# A minibinder against a Flavobacteriaceae tRNA_anti-like protein

The binder covered a surface of β-strands and loops on the tRNA_anti-like protein from Flavobacteriaceae, where hydrophobic side chains lay among charged and polar ones. The starting design, an 82-residue helical minibinder, met it mostly through helix 2.

Target sequence: MAPMALAIGSFLLWNNYYPRQINILEAEPELYLDAETLIAHVKNENEHFLEAEKIVEIEGVIKEINSLNNRITIFLEGGAEESACVICDMQADQTDDLKDYRPKDTIRLKGVFKGFLKDAIFLNCVISQR

Starting binder: GILEMLQLVFKRLQELVDAKGSETQQEDDIKGILNAAILHYKKEPESYSDADKQALRDKIQETIDYLKQNGVDVSAELAALQ

In silico complex, binder last:
């Protein structure tokens, strides 16, 4: 009785304490792009090139890794002379996997496209396993 | 242009806030977009005219105020906007 009740209670607490996240790791991306190509589309006013809420795999060179508000944000370079970049807000469970990455490394990420603020914005990003 | 792009993104933010005030995933998405907007605002001041930059700051502040009214803790975001 007690072991079964503890198991059920733990499962319920897990579901309430760790809110449901989109299962990005298992999701098939709708599109595979590099960061430079994506930013080129934004700069050419092709904002309808990619609709919000699409899952995209993005490969790019890390410009910056930022930690603000307990969030890890990866900035991917948009090109050699380009100030616009791809902003990737990482899922919290990716923090340990990211500690080996440095600016100038190439990284492949998968995330949910949310729109443009001069930069492209992706949320719920994970390191892509292929 | 730039002003239309800002309006589109913040219209999307507003829709997320209105539709999903209590859902944890939607709250996290809104905070992620807000965090990205704050980082962009602070990082690239030459990317905007003074009017566009003020519009971006105003929209960021409006979103912070709306989240506060809906019981979302945005004290870190407000401090970061400083």
């Amino acid at each position: 009785m007690a072991p079964m009740a503890l198991a059920i209670g733990s499962f319920l607490l897990w579901n309430n304490y760790y809110p449901r996240q989109i299962n990005i790791l298992e999701a098939e991306p709708e599109l595979y792009l590099d960061a430079e190509t994506l930013i080129a589309h934004v700069k050419n006013e092709n904002e309808h090139f990619l609709e919000a809420e699409k899952i995209v795999e993005i490969e790019g060179v890390i410009k910056e890794i930022n930690s603000l508000n307990n969030r890890i944000t990866i900035f991917l370079e948009g090109g050699a002379e380009e100030s616009a970049c791809v902003i990737c807000d990482m899922q919290a469970d990716q923090t340990d996997d990211l500690k080996d990455y440095r600016p100038k490394d190439t990284i492949r990420l998968k995330g949910v496209f949310k729109g443009f603020l001069k930069d492209a914005i992706f949320l719920n990003c994970v390191i892509s396993q292929r | 242009g730039i002003l239309e792009m800002l309006q589109l993104v913040f219209k999307r933010l507003q829709e997320l806030v209105d539709a999903k005030g209590s859902e944890t995933q939607q709250e996290d998405d809104i905070k992620g977009i807000l965090n990205a907007a704050i980082l962009h605002y602070k990082k690239e001041p030459e990317s905007y005219s003074d009017a566009d930059k003020q519009a971006l700051r105003d929209k960021i502040q409006e979103t912070i105020d709306y989240l506060k009214q809906n019981g979302v803790d945005v004290s870190a975001e407000l401090a970061a906007l400083q």

All structures and effects on binding were computed, not measured. Each mutant was built on and compared with the baseline, the best design up to that point. Replacements were always in the binder.

## 1. Position 39

Changing leucine 39 to isoleucine was predicted to be tolerated. The helix 2 leucine had rested against the target's Asn66, Thr73 and Phe75. Isoleucine kept its size and hydrophobicity, which probably suited that patch, although the mutant could not be placed reliably. The baseline stayed.

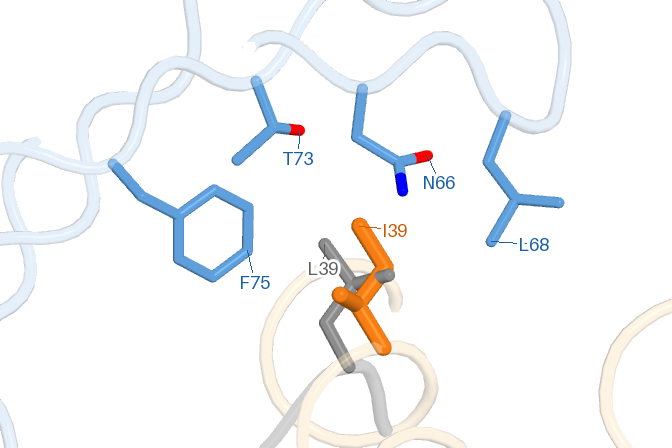
Leucine 39 (gray, old side chain) to isoleucine (orange, new), with target Asn66, Leu68, Thr73 and Phe75 in blue. The close-ups each come from a single predicted structure, whose polar contacts are dashed; the text follows the consensus of the predictions, so the two can differ.

## 2. Position 35

Replacing asparagine 35 with aspartate gave a poorer predicted binder. In helix 2, Asn35 had lain against the target's Leu68 and Arg71. No dependable pose emerged, but the site may have needed a compact, neutral amide, even with an arginine nearby.

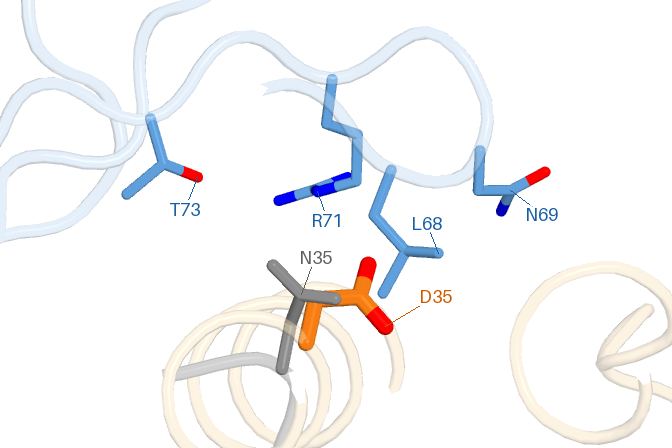
Asparagine 35 to aspartate, with target Leu68, Asn69, Arg71 and Thr73.

## 3. Positions 10 and 32

Phenylalanine 10 to leucine, together with glycine 32 to leucine, was predicted to be damaging. Phe10 in helix 1 had contacted the target's Leu117, while Gly32 in helix 2 grazed Arg71, Asp89 and Leu123. Losing the ring or crowding the glycine's space could have been responsible; the new pose was too uncertain to tell.

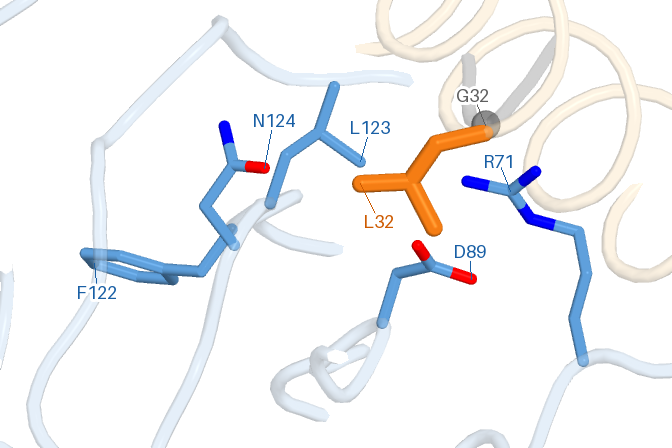
Glycine 32 to leucine, laid onto the earlier pose, with target Arg71, Asp89, Phe122, Leu123 and Asn124.

## 4. Position 39

The leucine 39 to arginine mutant was a poorer predicted binder. Its placement was unreliable, but a long, charged side chain plausibly fitted the uncharged patch around the target's Thr73 and Phe75 less well than leucine or isoleucine.

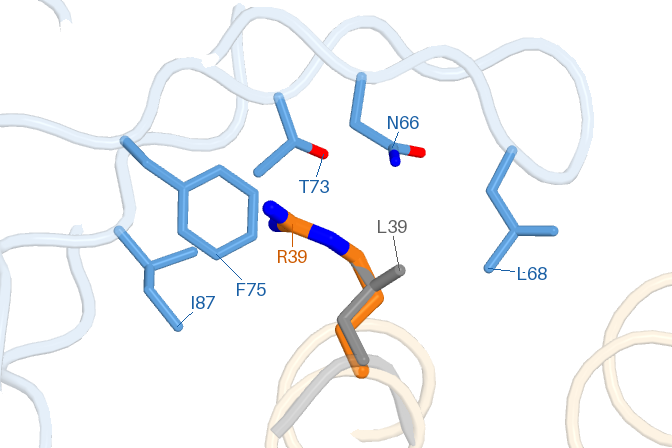
Leucine 39 to arginine, laid onto the earlier pose, with target Asn66, Leu68, Thr73, Phe75 and Ile87.

## 5. Position 36

Trimming alanine 36 to glycine was predicted to be damaging. The alanine's methyl group had sat against the target's Ile87. Glycine removed that group and may also have loosened helix 2, though no firm pose was available to check.

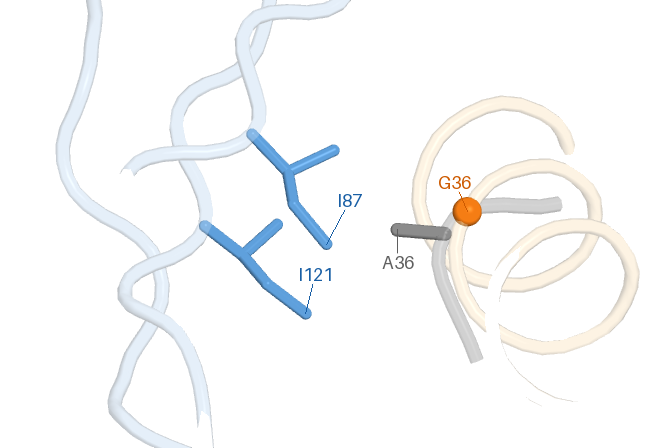
Alanine 36 to glycine, with target Ile87 and Ile121.

## 6. Position 23

Glutamate 23 to valine left predicted binding about the same. This loop residue had made no lasting contact with the target, which probably explained the indifference. The mutant's pose was uncertain, and the baseline was retained.

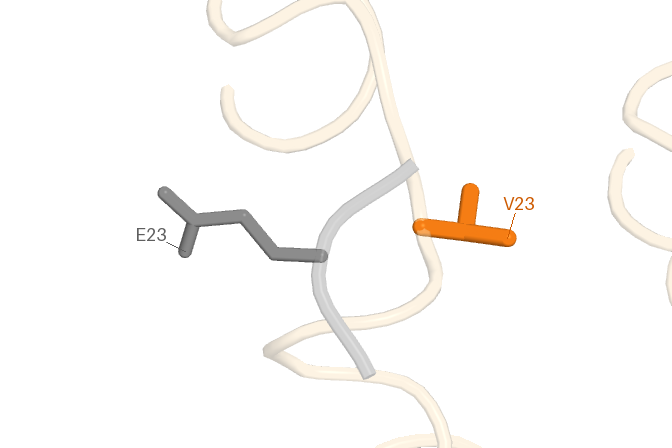
Glutamate 23 to valine, laid onto the earlier pose, with no target residue close enough to draw.

## 7. Position 32

Changing glycine 32 to alanine was predicted to be tolerated. There was apparently room for a methyl group near the target's Arg71, Asp89 and Leu123, though no trustworthy pose showed it. Glycine was kept.

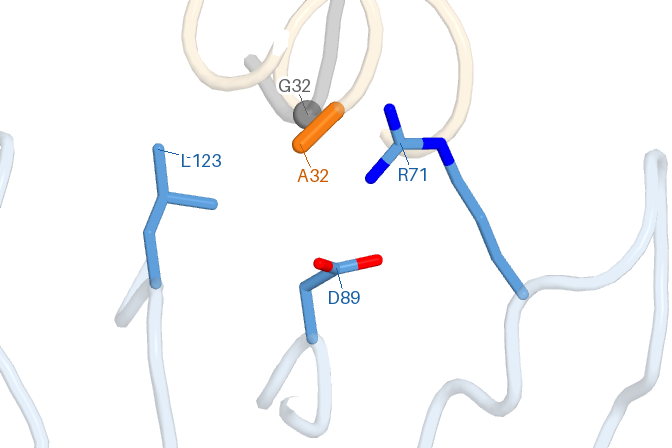
Glycine 32 to alanine, with target Arg71, Asp89 and Leu123.

## 8. Position 35

Asparagine 35 to histidine made a poorer predicted binder. The new contacts could not be established. Since aspartate had also fared badly, the site beside the target's Leu68 and Arg71 seemed sensitive to both shape and hydrogen-bonding pattern.

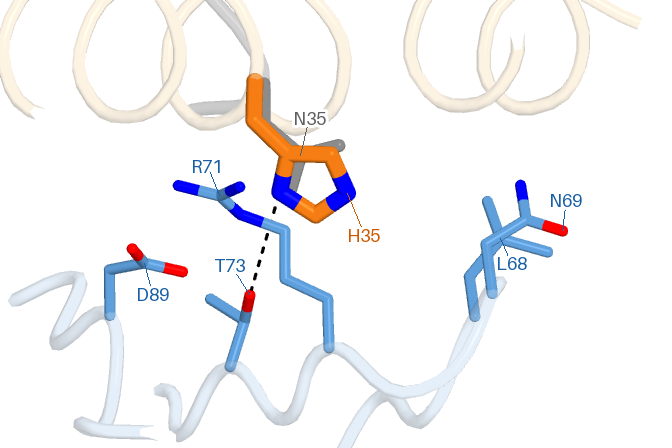
Asparagine 35 to histidine, with target Leu68, Asn69, Arg71, Thr73 and Asp89.

## 9. Positions 10 and 36

Combining phenylalanine 10 to methionine with alanine 36 to phenylalanine was predicted to be damaging. The original residues had touched the target's Leu117 and Ile87, respectively. A ring may have overfilled the alanine's space, but the pose was unresolved and the loss of Phe10 could equally have mattered.

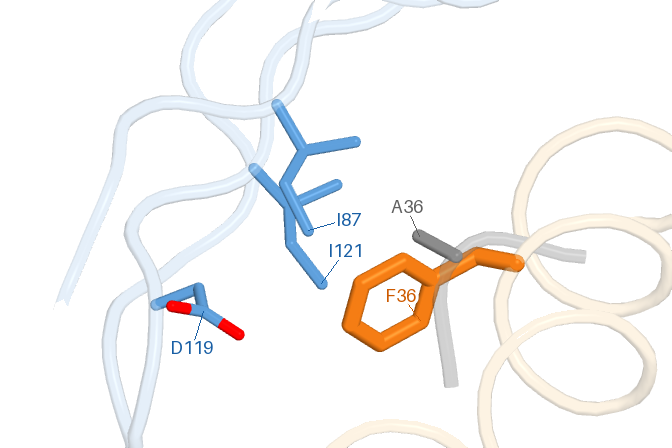
Alanine 36 to phenylalanine, with target Ile87, Asp119 and Ile121.

## 10. Position 31

Lysine 31 to phenylalanine produced a far better predicted binder, which became the baseline. Both side chains only brushed the target's Arg71 from helix 2, so direct contact did not explain the gain.

The pose shifted, however. The binder's Phe10, His40 and Asp52 gained packing against the target's Asn69, Phe75 and Lys118, respectively. Binder Val9 left target Leu117, and binder Ala80 left target Leu68. An unfavorable pairing of like charges, binder Lys43 beside target Lys63, also disappeared. The phenylalanine may have acted indirectly, by changing how the helices were seated.

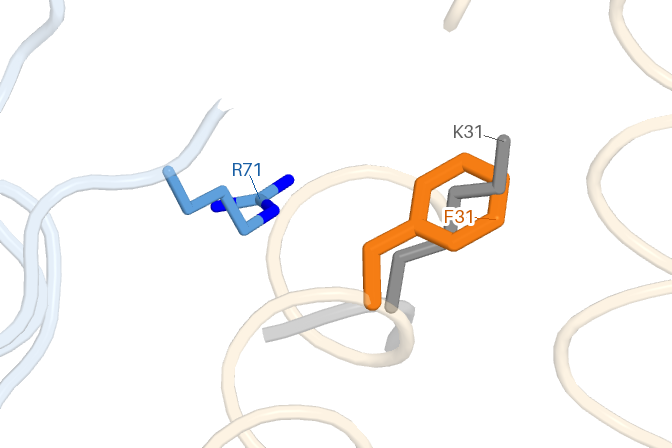
Lysine 31 to phenylalanine, with target Arg71.

## 11. Positions 26 and 29

Glutamine 26 to arginine plus aspartate 29 to glutamate was predicted to be severely damaging. Both lay in helix 2. Gln26 had no steady partner, whereas Asp29 had formed a salt bridge with the target's Lys114 and leaned on Leu123. A longer acid might have spoiled that geometry, or the arginine might have interfered; no credible pose was obtained.

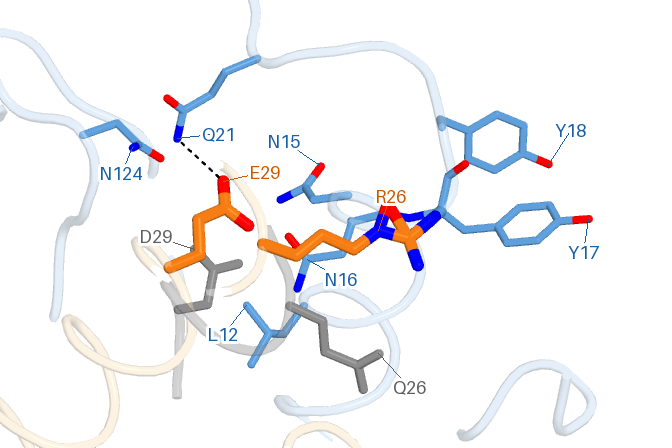
Aspartate 29 to glutamate and glutamine 26 to arginine, with target Leu12, Asn15, Asn16, Tyr17, Tyr18, Gln21 and Asn124.

## 12. Positions 48 and 63

Tyrosine 48 to phenylalanine, with threonine 63 to phenylalanine, was predicted to be advantageous, and both were carried into the new baseline. The ring at loop position 48 lay against the target's Lys118 with or without its hydroxyl. Binder position 63, in helix 3, had no steady target contact in either form.

Elsewhere, the binder's Asp29 gained a hydrogen bond to target Asn124, and its Asn35 gained one to the backbone of target Leu68, while binder Gln25 lost contact with target Gln21. The replacements may have settled the binder's fold, but neither could be credited alone.

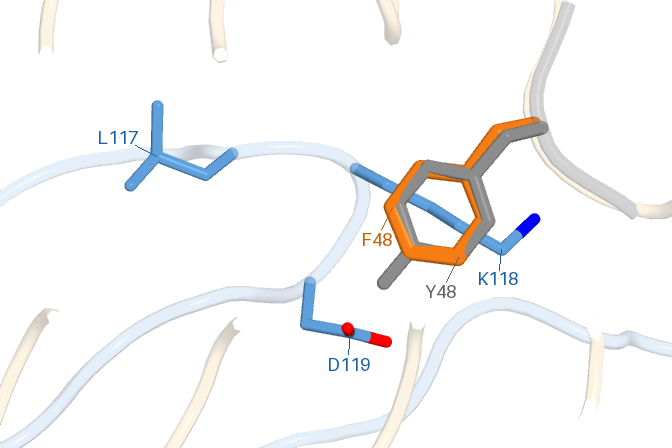
Tyrosine 48 to phenylalanine, with target Leu117, Lys118 and Asp119.

## 13. Positions 43 and 52

A poorer predicted binder resulted from lysine 43 to methionine and aspartate 52 to alanine. At the end of helix 2, methionine still touched the target's Glu64 and reached Phe75, but gave up the lysine's salt bridge to Glu64. In helix 3, alanine lost the aspartate's contact with target Lys118. The backbone hydrogen bond between binder Ser47 and Lys118 also went. New packing of binder His40 on target Ile87 apparently did not make up for these losses.

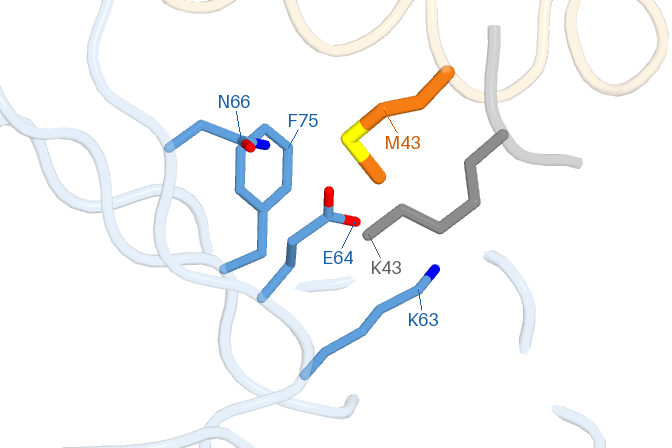
Lysine 43 to methionine, with target Lys63, Glu64, Asn66 and Phe75.

## 14. Positions 28 and 52

The mutant carrying aspartate 28 to tyrosine and aspartate 52 to methionine was a far poorer predicted binder. In helix 2, Tyr28 kept the backbone hydrogen bond to the target's Arg71 but traded the salt bridge for packing. Met52 still touched target Lys118, yet binder Ser47 again lost its bond to that lysine. This repeat suggested that Asp52 helped position the binder's loop, although the tyrosine could also have contributed.

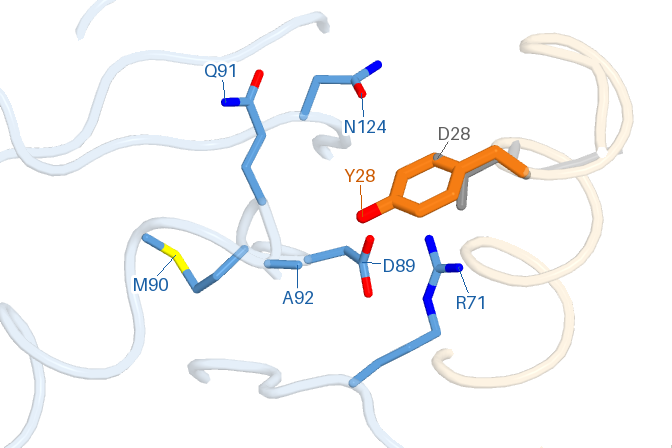
Aspartate 28 to tyrosine, with target Arg71, Asp89, Met90, Gln91, Ala92 and Asn124.

## 15. Positions 35 and 36

Asparagine 35 to histidine, paired with alanine 36 to glutamine, was predicted to be highly damaging. The pose moved, and His35 met the target's Trp14, abandoning the asparagine's hydrogen bonds to Asn69 and the Leu68 backbone. Gln36 reached beyond target Ile87 to Ile121 and hydrogen-bonded to Asp89 and the backbones of Ile87 and Phe122.

Binder Ile33 slid from target Leu123 to Ile121, and binder Phe10 and Asp29 lost their links to target Asn69 and Asn124. The larger side chains probably displaced helix 2. Histidine had already been unfavorable alone, so the glutamine's share was unclear.

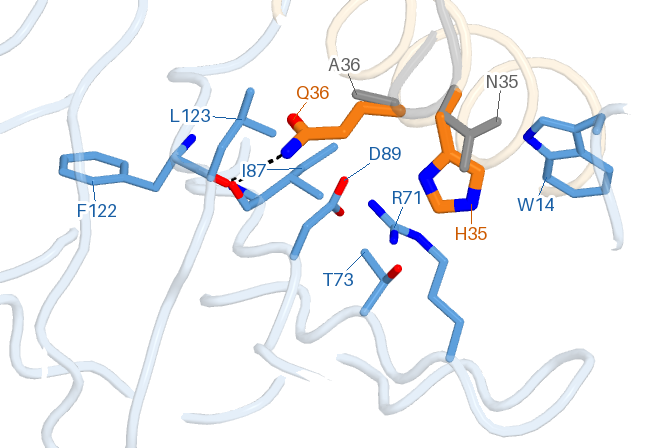
Alanine 36 to glutamine and asparagine 35 to histidine, with the old binder laid onto the new pose and target Trp14, Arg71, Thr73, Ile87, Asp89, Phe122 and Leu123.

## 16. Positions 28 and 47

Aspartate 28 to serine with serine 47 to glutamate was predicted to be tolerated, leaving the baseline in place. Ser28 lost the salt bridge to the target's Arg71 but kept the backbone hydrogen bond. In the loop, Glu47 preserved the backbone bond to target Lys118 and added contact with Ser83. Binder Asp52 gained a salt bridge to Lys118, while binder Gln25 and Asp29 lost their hydrogen bonds to target Asn124. Gains and losses may have cancelled.

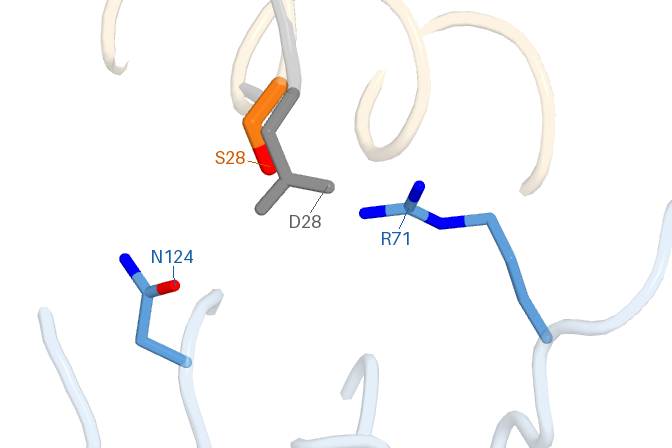
Aspartate 28 to serine, with target Arg71 and Asn124.

## The best design

Mutant 12 was best overall, carrying lysine 31, tyrosine 48 and threonine 63 each changed to phenylalanine. It was a far better predicted binder than the start, with a confidently modelled interface.

Final binder: GILEMLQLVFKRLQELVDAKGSETQQEDDIFGILNAAILHYKKEPESFSDADKQALRDKIQEFIDYLKQNGVDVSAELAALQ

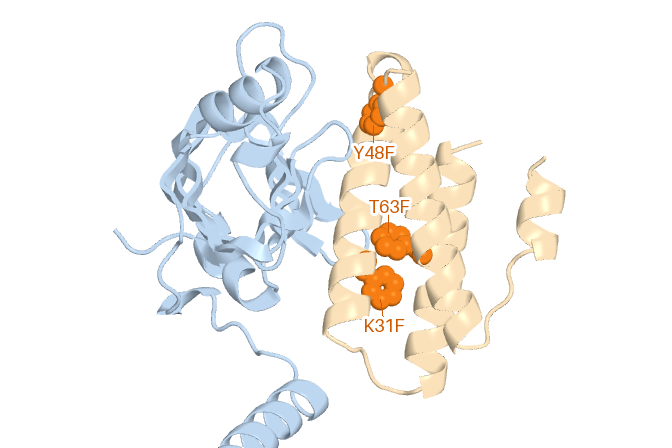
The final complex, with the target pale blue, the binder pale orange and side chains differing from the start as orange spheres.

## What the target wanted

The predictions favored a close fit of helix 2 against the strands: asparagine at binder position 35 beside target Leu68 and Asn69, alanine at 36 over Ile87, and leucine or isoleucine at 39 by Phe75. Glycine or alanine suited position 32. Binder Ile33 and His40, never varied, met target Leu123 and Asp119.

Around this center, the favored design paired binder Asp29 with target Lys114 and binder Lys43 with target Glu64, and gathered binder Ser47, Phe48 and Asp52 around target Lys118. The salt bridge from binder Asp28 appeared negotiable. Phenylalanine at 31 gave the largest predicted gain despite scarcely contacting the target.

The predictions argued against aspartate or histidine at 35, glycine at 36 and arginine at 39. On the weaker evidence of paired replacements, they also discouraged bulk at 28, 32 or 36, lengthening Asp29, and removing Phe10, Lys43 or Asp52.